Mutational analysis of a nanobody designed against a staphylococcal LOG family protein

The target was a LOG family protein from Staphylococcaceae, or possibly one domain of it. The nanobody's site was largely helical, running from Asn50 and Asp53 past Ile63 and Glu67 to Glu80, Phe81 and Asn84, with adjoining strand and loop residues.

Target sequence: MELGQACIALPGGPGTLEEITEVISWTGVGKNDSPCIFYNINSYYHPMENMYDDMVKNGFLTITDREKTLFSNSLDSIEEFISNYEKPVVRSYK

Starting nanobody: QVQLQESGGGLVQAGGSLRLSCAASGNIEIIYSLGWYRQAPGKEREFVAAISRRGYTDYADSVKGRFTISRDNAKNTVYLQMNSLKPEDTAVYYCASDVLGYWGQGTQVTVSS

The predicted pose of the binder on its target:
């Protein structure tokens, strides 16, 4: 997998969120197979992690689709996630 | 690296119960969910159940009400309690993270009539 096939959000403002959220939403409709990562330094993205997990709780996001997004502060973990990422089964409830 | 090891398979009579275990080790922080999949001879692998890190679960319709997936985060272990087993549940059962391509070696479950 090439680095250009992953979407990584560094700590940033609304523009960063708009960019990565758009990529994540394409995954839900089968138009994106790239892994998405929030680089969660100093727990900056913890509120976003909670929001995505709440989407799963409320049925707005399947467990399988949620698994395609990683929240981590470890570059080694991020690298392993990207290198092991495989095309998911395209079956989700909307 | 993540390693997944299943255990608990075996031979059981119809109507019986088995409990499968899946122990995860290695860099498990990257695993949001683990699931159980099964494959009978000559058939495609099919989804059975999944559980998220937060405890949210999903089940295939064919096992709802009979199978229960759970996890023990302290042991990094996921369980599949299989009750009211039927011969059609006979398969090799795999623990997996499908998105990341981590699969266990499988454990055989055989349900005799």
């Amino acid at each position: 997998m090439e680095l250009g096939q992953a979407c990584i959000a560094l700590p940033g403002g609304p523009g960063t969120l708009e960019e990565i959220t758009e990529v994540i939403s394409w995954t839900g409709v089968g138009k994106n197979d790239s892994p998405c990562i929030f680089y969660n330094i100093n727990s900056y993205y913890h509120p976003m992690e909670n929001m995505y997990d709440d989407m799963v709780k409320n049925g707005f996001l399947t467990i399988t689709d949620r698994e395609k997004t990683l929240f981590s502060n470890s570059l080694d973990s991020i690298e392993e996630f990207i290198s092991n990422y495989e095309k998911p089964v395209v079956r989700s409830y909307k | 690296q993540v390693q997944l090891q299943e255990s608990g398979g075996g031979l059981v009579q119809a109507g019986g119960s088995l409990r499968l275990s899946c122990a995860a080790s290695g860099n498990i922080e990257i695993i949001y969910s683990l699931g159980w999949y099964r494959q009978a001879p000559g058939k495609e692998r099919e989804f059975v159940a999944a559980i998220s890190r937060r405890g949210y679960t999903d089940y295939a319709d064919s096992v709802k009400g009979r199978f229960t997936i759970s996890r023990d985060n302290a042991k990094n272990t996921v369980y599949l309690q299989m009750n009211s087993l039927k011969p059609e549940d006979t398969a090799v059962y795999y623990c997996a993270s499908d998105v990341l391509g981590y699969w266990g070696q499988g454990t055989q479950v055989t349900v005799s009539s």

All structures were predicted, and every binding outcome was computed from them rather than measured. Residues are numbered sequentially along each chain, without an antibody numbering scheme. Each candidate carried mutations to the best nanobody so far, the incumbent, and was compared with it.

1. The first candidate combined p.Ser33Phe, p.Arg54Thr and p.Ser97Lys, and came out far behind in the prediction. In the starting nanobody, both serines had hydrogen-bonded to target Glu67, while Arg54 had formed a salt bridge with target Asp53. The mutant could not be placed reliably on the target, so its contacts were unknown.

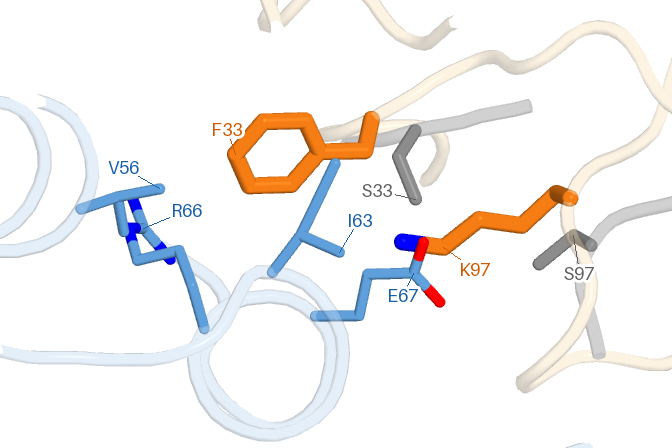
Mutations p.Ser33Phe and p.Ser97Lys near target Ile63, Arg66 and Glu67, with old side chains gray, new ones orange and target residues blue. Each close-up shows one of several predicted models, with close polar atoms joined by dashes; a bond that most other predictions lack is treated as absent in the text.

2. With p.Asp98Tyr in CDR3, the score was essentially unchanged. The aspartate had only grazed target Glu67 and Glu86, whereas the tyrosine lay against target Val90 and hydrogen-bonded to its backbone. These added contacts brought no evident benefit, and the starting design remained the incumbent.

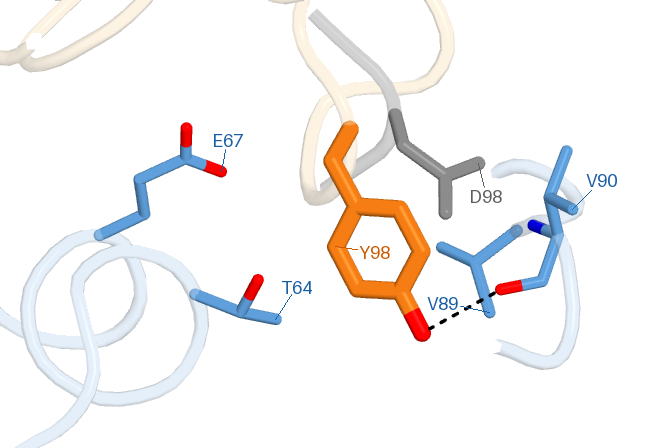
Mutation p.Asp98Tyr with target Glu67, Val89 and Val90.

3. The combination of p.Ser33Ala, p.Gly55Ser and p.Asp98Arg was superior by the score and became the incumbent. Alanine gave up the hydrogen bond to target Glu67, and neither Ser55 nor Arg98 made a lasting contact, so the contacts did not explain the gain. Removing a negative charge near target Glu67 and Glu86 might have helped, although tyrosine had done so without benefit.

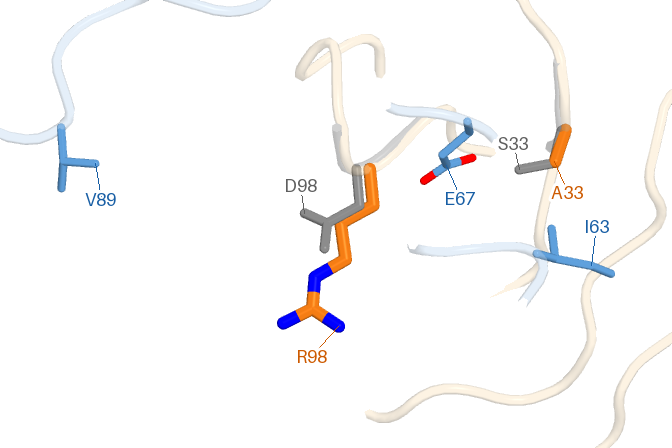
Mutations p.Ser33Ala and p.Asp98Arg with target Ile63, Glu67 and Val89.

4. Shortening a CDR1 side chain through p.Ile30Val left the prediction about level. Isoleucine had rested against target Leu70, Ser77, Glu80 and Phe81, while valine retained Ser77 and Glu80. The contacts lost with the extra carbon appeared dispensable, but the mutation was not adopted.

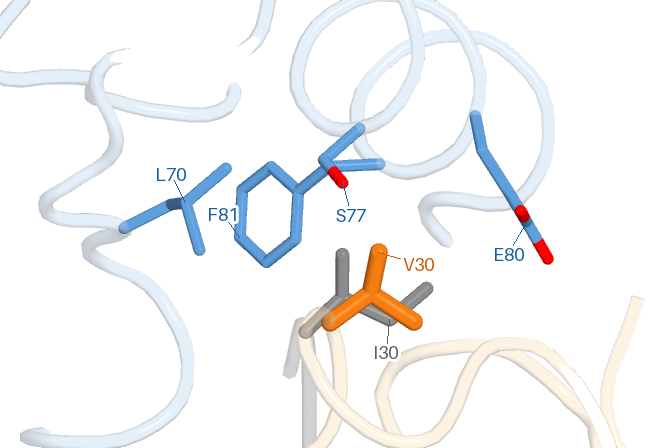
Mutation p.Ile30Val with target Leu70, Ser77, Glu80 and Phe81.

5. The candidate bearing p.Tyr56Asp in CDR2 was expected to be a stronger binder and replaced the incumbent. Like the tyrosine, the aspartate lay against target Val56 and Lys57; elsewhere, binder Tyr32 lost its hydrogen bond to target Asp53. A carboxylate near the lysine may have been electrostatically favorable, though no salt bridge was seen.

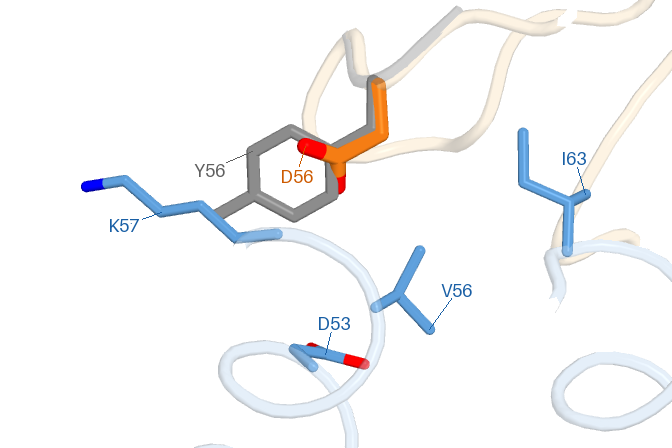
Mutation p.Tyr56Asp with target Asp53, Val56 and Lys57.

6. Together, p.Tyr32Gly, p.Val99Thr and p.Leu100Tyr were far inferior by the score. Glycine removed the ring that had covered target Arg66 and Glu67. Threonine hydrogen-bonded to the backbone of target Glu67 but lacked valine's backbone pairing with target Glu86, and Tyr100 kept target Phe81 while losing Asn84. The whole nanobody also shifted, making the loss hard to apportion.

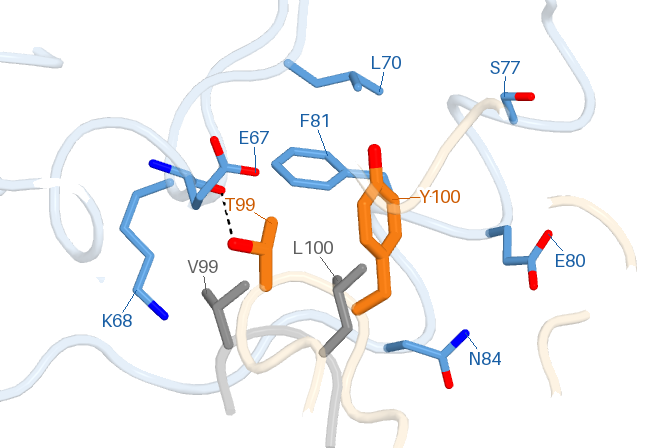
Mutations p.Val99Thr and p.Leu100Tyr with target Glu67, Lys68, Phe81 and Asn84.

7. A candidate with p.Tyr32Phe, p.Asp56Ser and p.Leu100Asn came out behind in the prediction. Phenylalanine preserved the contacts with target Arg66 and Glu67 and added Ile63. Serine, however, scarcely reached target Val56 and Lys57, and asparagine kept Phe81 but not Asn84. The two polar replacements were thus the likelier causes.

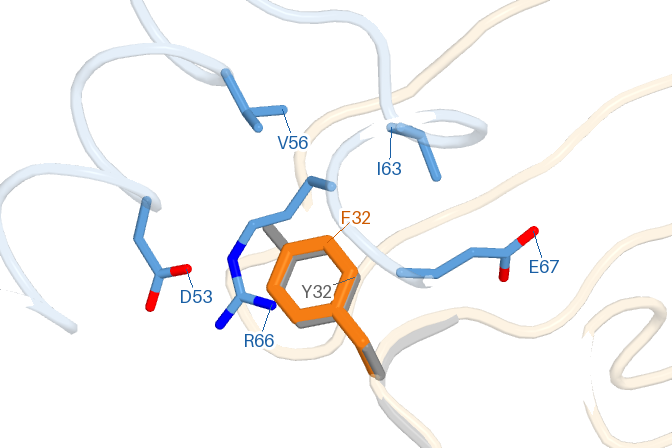
Mutation p.Tyr32Phe with target Ile63, Arg66 and Glu67.

8. Introducing p.Asn27Pro, p.Ala33Ile and p.Tyr102Arg gave what was expected to be a much weaker binder. Binder Asn27 had hydrogen-bonded to target Ser77 and Glu80, and binder Tyr102 to Glu80 and Asn84. No dependable complex emerged for the mutant. Loss of those bonds or crowding at binder position 33 could have been responsible.

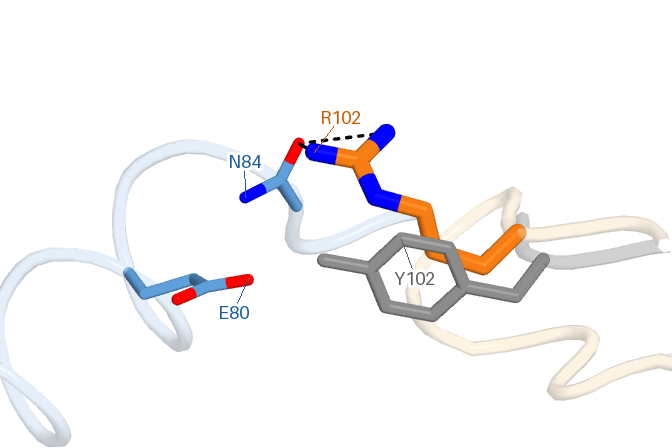
Mutation p.Tyr102Arg with target Glu80 and Asn84.

9. The single mutation p.Ile28Thr made no appreciable difference to the score. Neither side chain at this CDR1 position engaged the target consistently, which presumably made the change in polarity immaterial. The incumbent was retained.

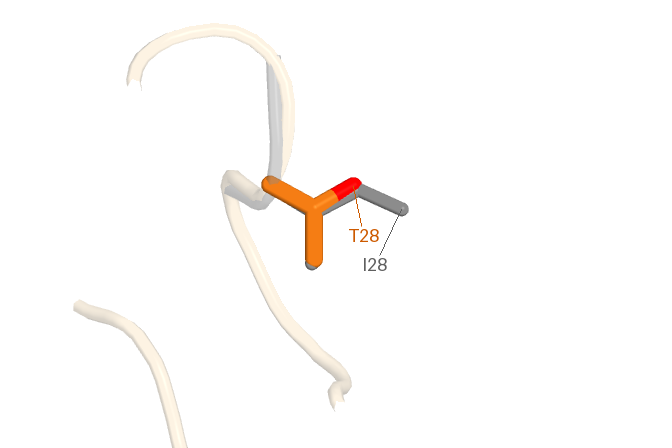
Mutation p.Ile28Thr, with no target residue near enough to be drawn.

10. With p.Tyr32Gln, p.Arg54Glu and p.Asp56Gln, the candidate fell far behind in the prediction. Glu54 placed a negative charge beside target Asp53, where arginine had formed a salt bridge, and lost the hydrogen bond to target Asn50. Gln32 no longer covered target Arg66, while Gln56 kept its predecessor's contacts. Charge repulsion was a plausible cause, though it was not tested alone.

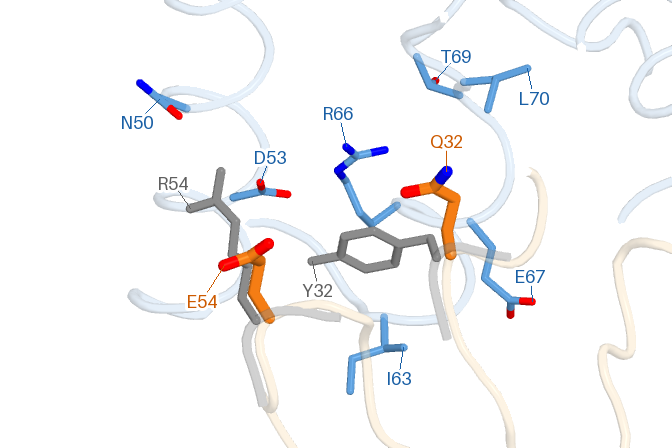
Mutations p.Tyr32Gln and p.Arg54Glu with target Asn50, Asp53, Arg66 and Glu67.

11. The adjacent CDR3 mutations p.Leu100Gly, p.Gly101Ile and p.Tyr102Phe proved inferior by the score. Glycine abandoned leucine's packing against target Phe81 and Asn84, and phenylalanine, lacking a hydroxyl, lost the hydrogen bonds to target Glu80 and Asn84. New contacts, including one between Ile101 and target Val89, apparently did not compensate.

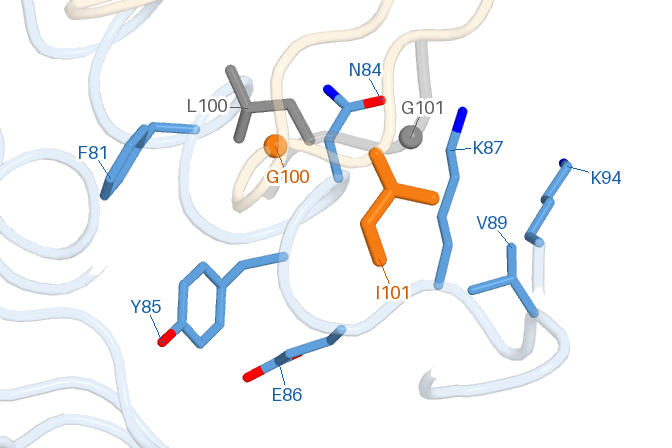
Mutations p.Gly101Ile and p.Leu100Gly with target Phe81, Asn84 and Val89.

12. A much weaker binder was expected from p.Glu29Asp, p.Ser55Gly and p.Leu100Asp. Binder positions 29 and 55 had little or no contact before or after. Asp100 lost target Asn84 and set a carboxylate against the ring of target Phe81, a poor chemical match that probably accounted for much of the decline.

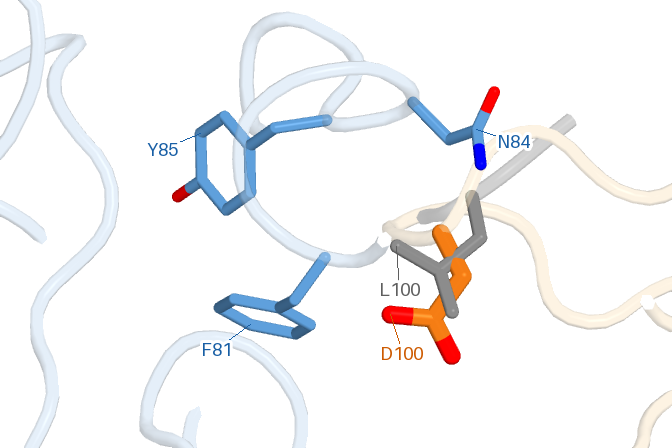
Mutation p.Leu100Asp with target Phe81, Asn84 and Tyr85.

13. The candidate carrying p.Asp58Tyr, p.Val99Tyr and p.Leu100Arg was far inferior by the score. Tyr58 gained packing against target Val56, Lys57 and Ile63, and Arg100 hydrogen-bonded to the backbone of target Phe81 and Asn84. However, Tyr99 lost target Tyr85, and binder Arg54 switched its salt bridge from target Asp53 to Asp54. The bulkier side chains may have disturbed the fit despite their new contacts.

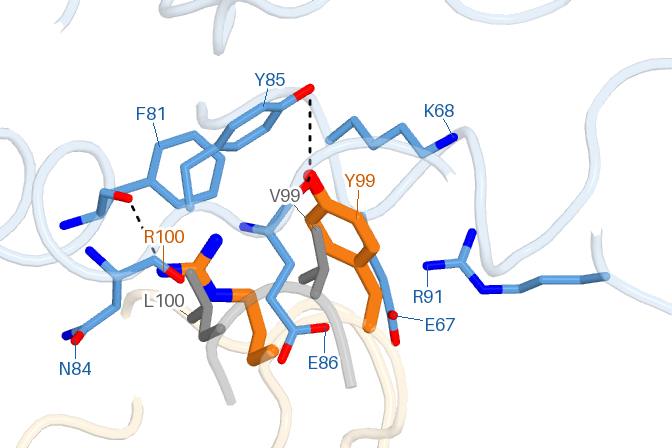
Mutations p.Val99Tyr and p.Leu100Arg with target Glu67, Phe81, Asn84 and Glu86.

14. Combining p.Ile28Thr, p.Arg98Lys and p.Val99Leu put the candidate ahead in the prediction, and it became the incumbent. Leucine kept valine's contacts with target Glu67, Lys68 and Tyr85 and its backbone bond to Glu86, while extending to Phe81. Binder Glu29 also gained a hydrogen bond to target Ser72. Since Thr28 had been neutral alone and Lys98 only brushed target Lys87, leucine was the likeliest contributor, though it was not isolated.

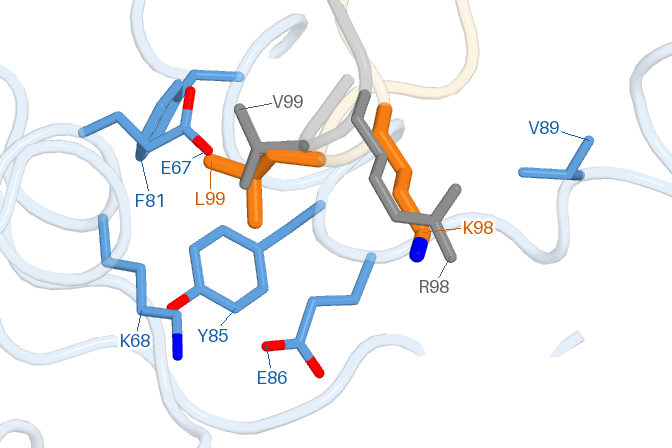
Mutations p.Val99Leu and p.Arg98Lys with target Lys68, Phe81, Tyr85 and Glu86.

15. The set p.Ile30Met, p.Asp56Met and p.Leu100Trp came out far behind in the prediction. Met30 kept only target Glu80 among isoleucine's partners, and binder Asn27 lost its hydrogen bond to target Ser77. Met56 and Trp100 added contacts with target Lys57 and Glu80, respectively, but Met56 lacked the charge. The large indole may have displaced CDR1 from the helix the two shared.

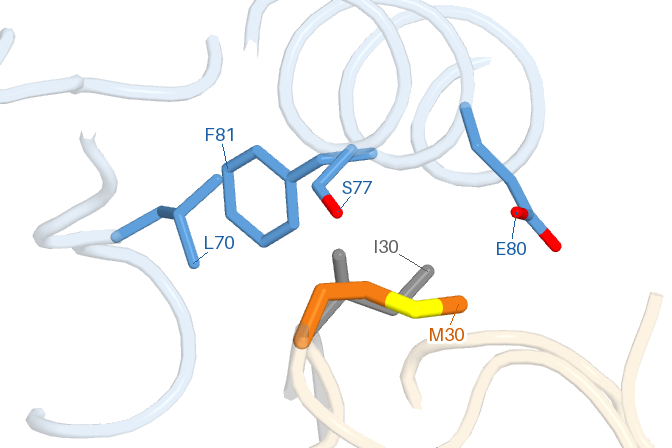
Mutation p.Ile30Met with target Leu70, Ser77, Glu80 and Phe81.

16. With p.Glu29Lys, p.Ala33Leu and p.Leu99Ser, a far weaker binder was expected. Lysine lost the hydrogen bonds to target Ser72 and Ser77. Serine kept the backbone bond to target Glu86 and hydrogen-bonded to Glu67, but surrendered the packing against Lys68, Phe81 and Tyr85. Leu33 pressed against target Ile63, Thr64 and Glu67, perhaps where there was little room.

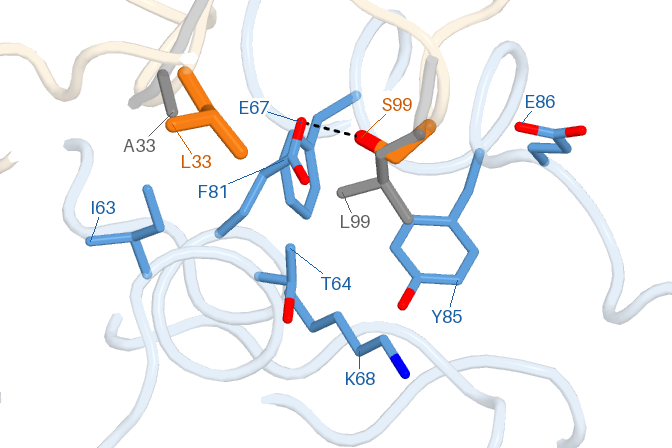
Mutations p.Leu99Ser and p.Ala33Leu with target Ile63, Glu67, Phe81 and Tyr85.

17. On its own, p.Leu100Ala was far inferior by the score. Alanine no longer reached target Phe81 and hardly met Asn84. Binder Leu99 also lost target Phe81, and binder Glu29 let go of target Ser77, suggesting that leucine at position 100 had steadied both loops.

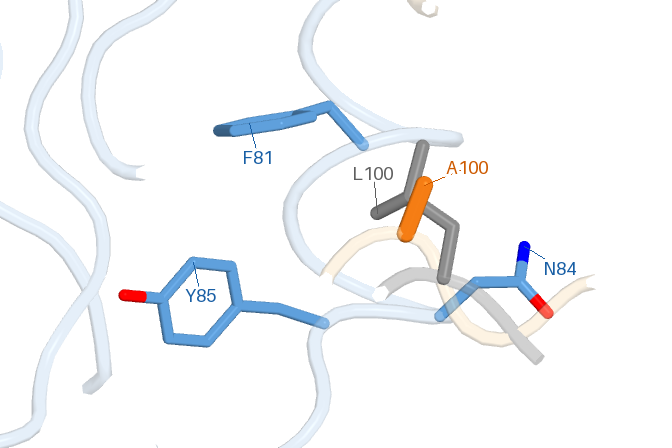
Mutation p.Leu100Ala with target Phe81, Asn84 and Tyr85.

The best design was therefore candidate 14, which carried p.Ile28Thr, p.Ser33Ala, p.Gly55Ser, p.Tyr56Asp, p.Asp98Lys and p.Val99Leu relative to the start. It came out far ahead of the starting nanobody in the prediction, with a moderately confident interface.

Final nanobody: QVQLQESGGGLVQAGGSLRLSCAASGNTEIIYALGWYRQAPGKEREFVAAISRRSDTDYADSVKGRFTISRDNAKNTVYLQMNSLKPEDTAVYYCASKLLGYWGQGTQVTVSS

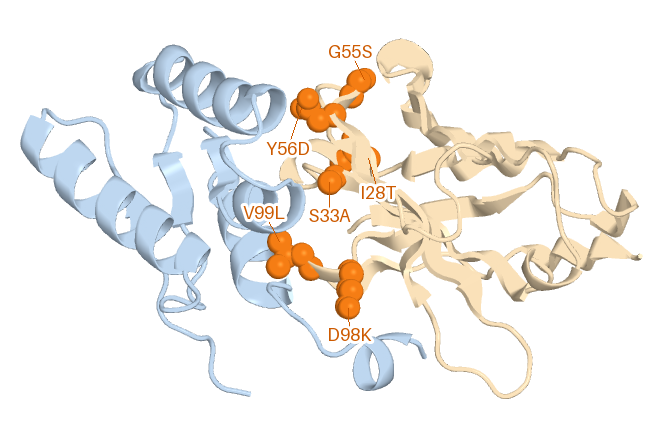
The final complex, with the target pale blue, the binder pale orange and side chains that differ from the start as orange spheres.

Overall, the predictions favored medium-sized aliphatic side chains around target Phe81. The clearest case was binder Leu100: every candidate that replaced it fell behind, whether the substitute was small, polar, charged or aromatic, although only alanine was tested alone. Beside it, the best design used Leu99 to cover target Lys68, Phe81 and Tyr85 while pairing with the backbone of Glu86. Binder position 30 accepted isoleucine or valine.

In CDR2, the predictions favored Asp56 over tyrosine near target Lys57 and, on evidence from combined mutations, a positive Arg54 opposite target Asp53. Similarly indirect evidence supported an aromatic residue at binder position 32, over target Arg66 and Glu67, and a small one at 33. Binder Asn27, Glu29 and Tyr102 supplied hydrogen bonds to target Ser72, Ser77, Glu80 and Asn84 that appeared worth preserving, whereas binder positions 28 and 98 tolerated change. The features to avoid were charge or lost packing at binder position 100, bulk at 33, and an acidic side chain facing target Asp53.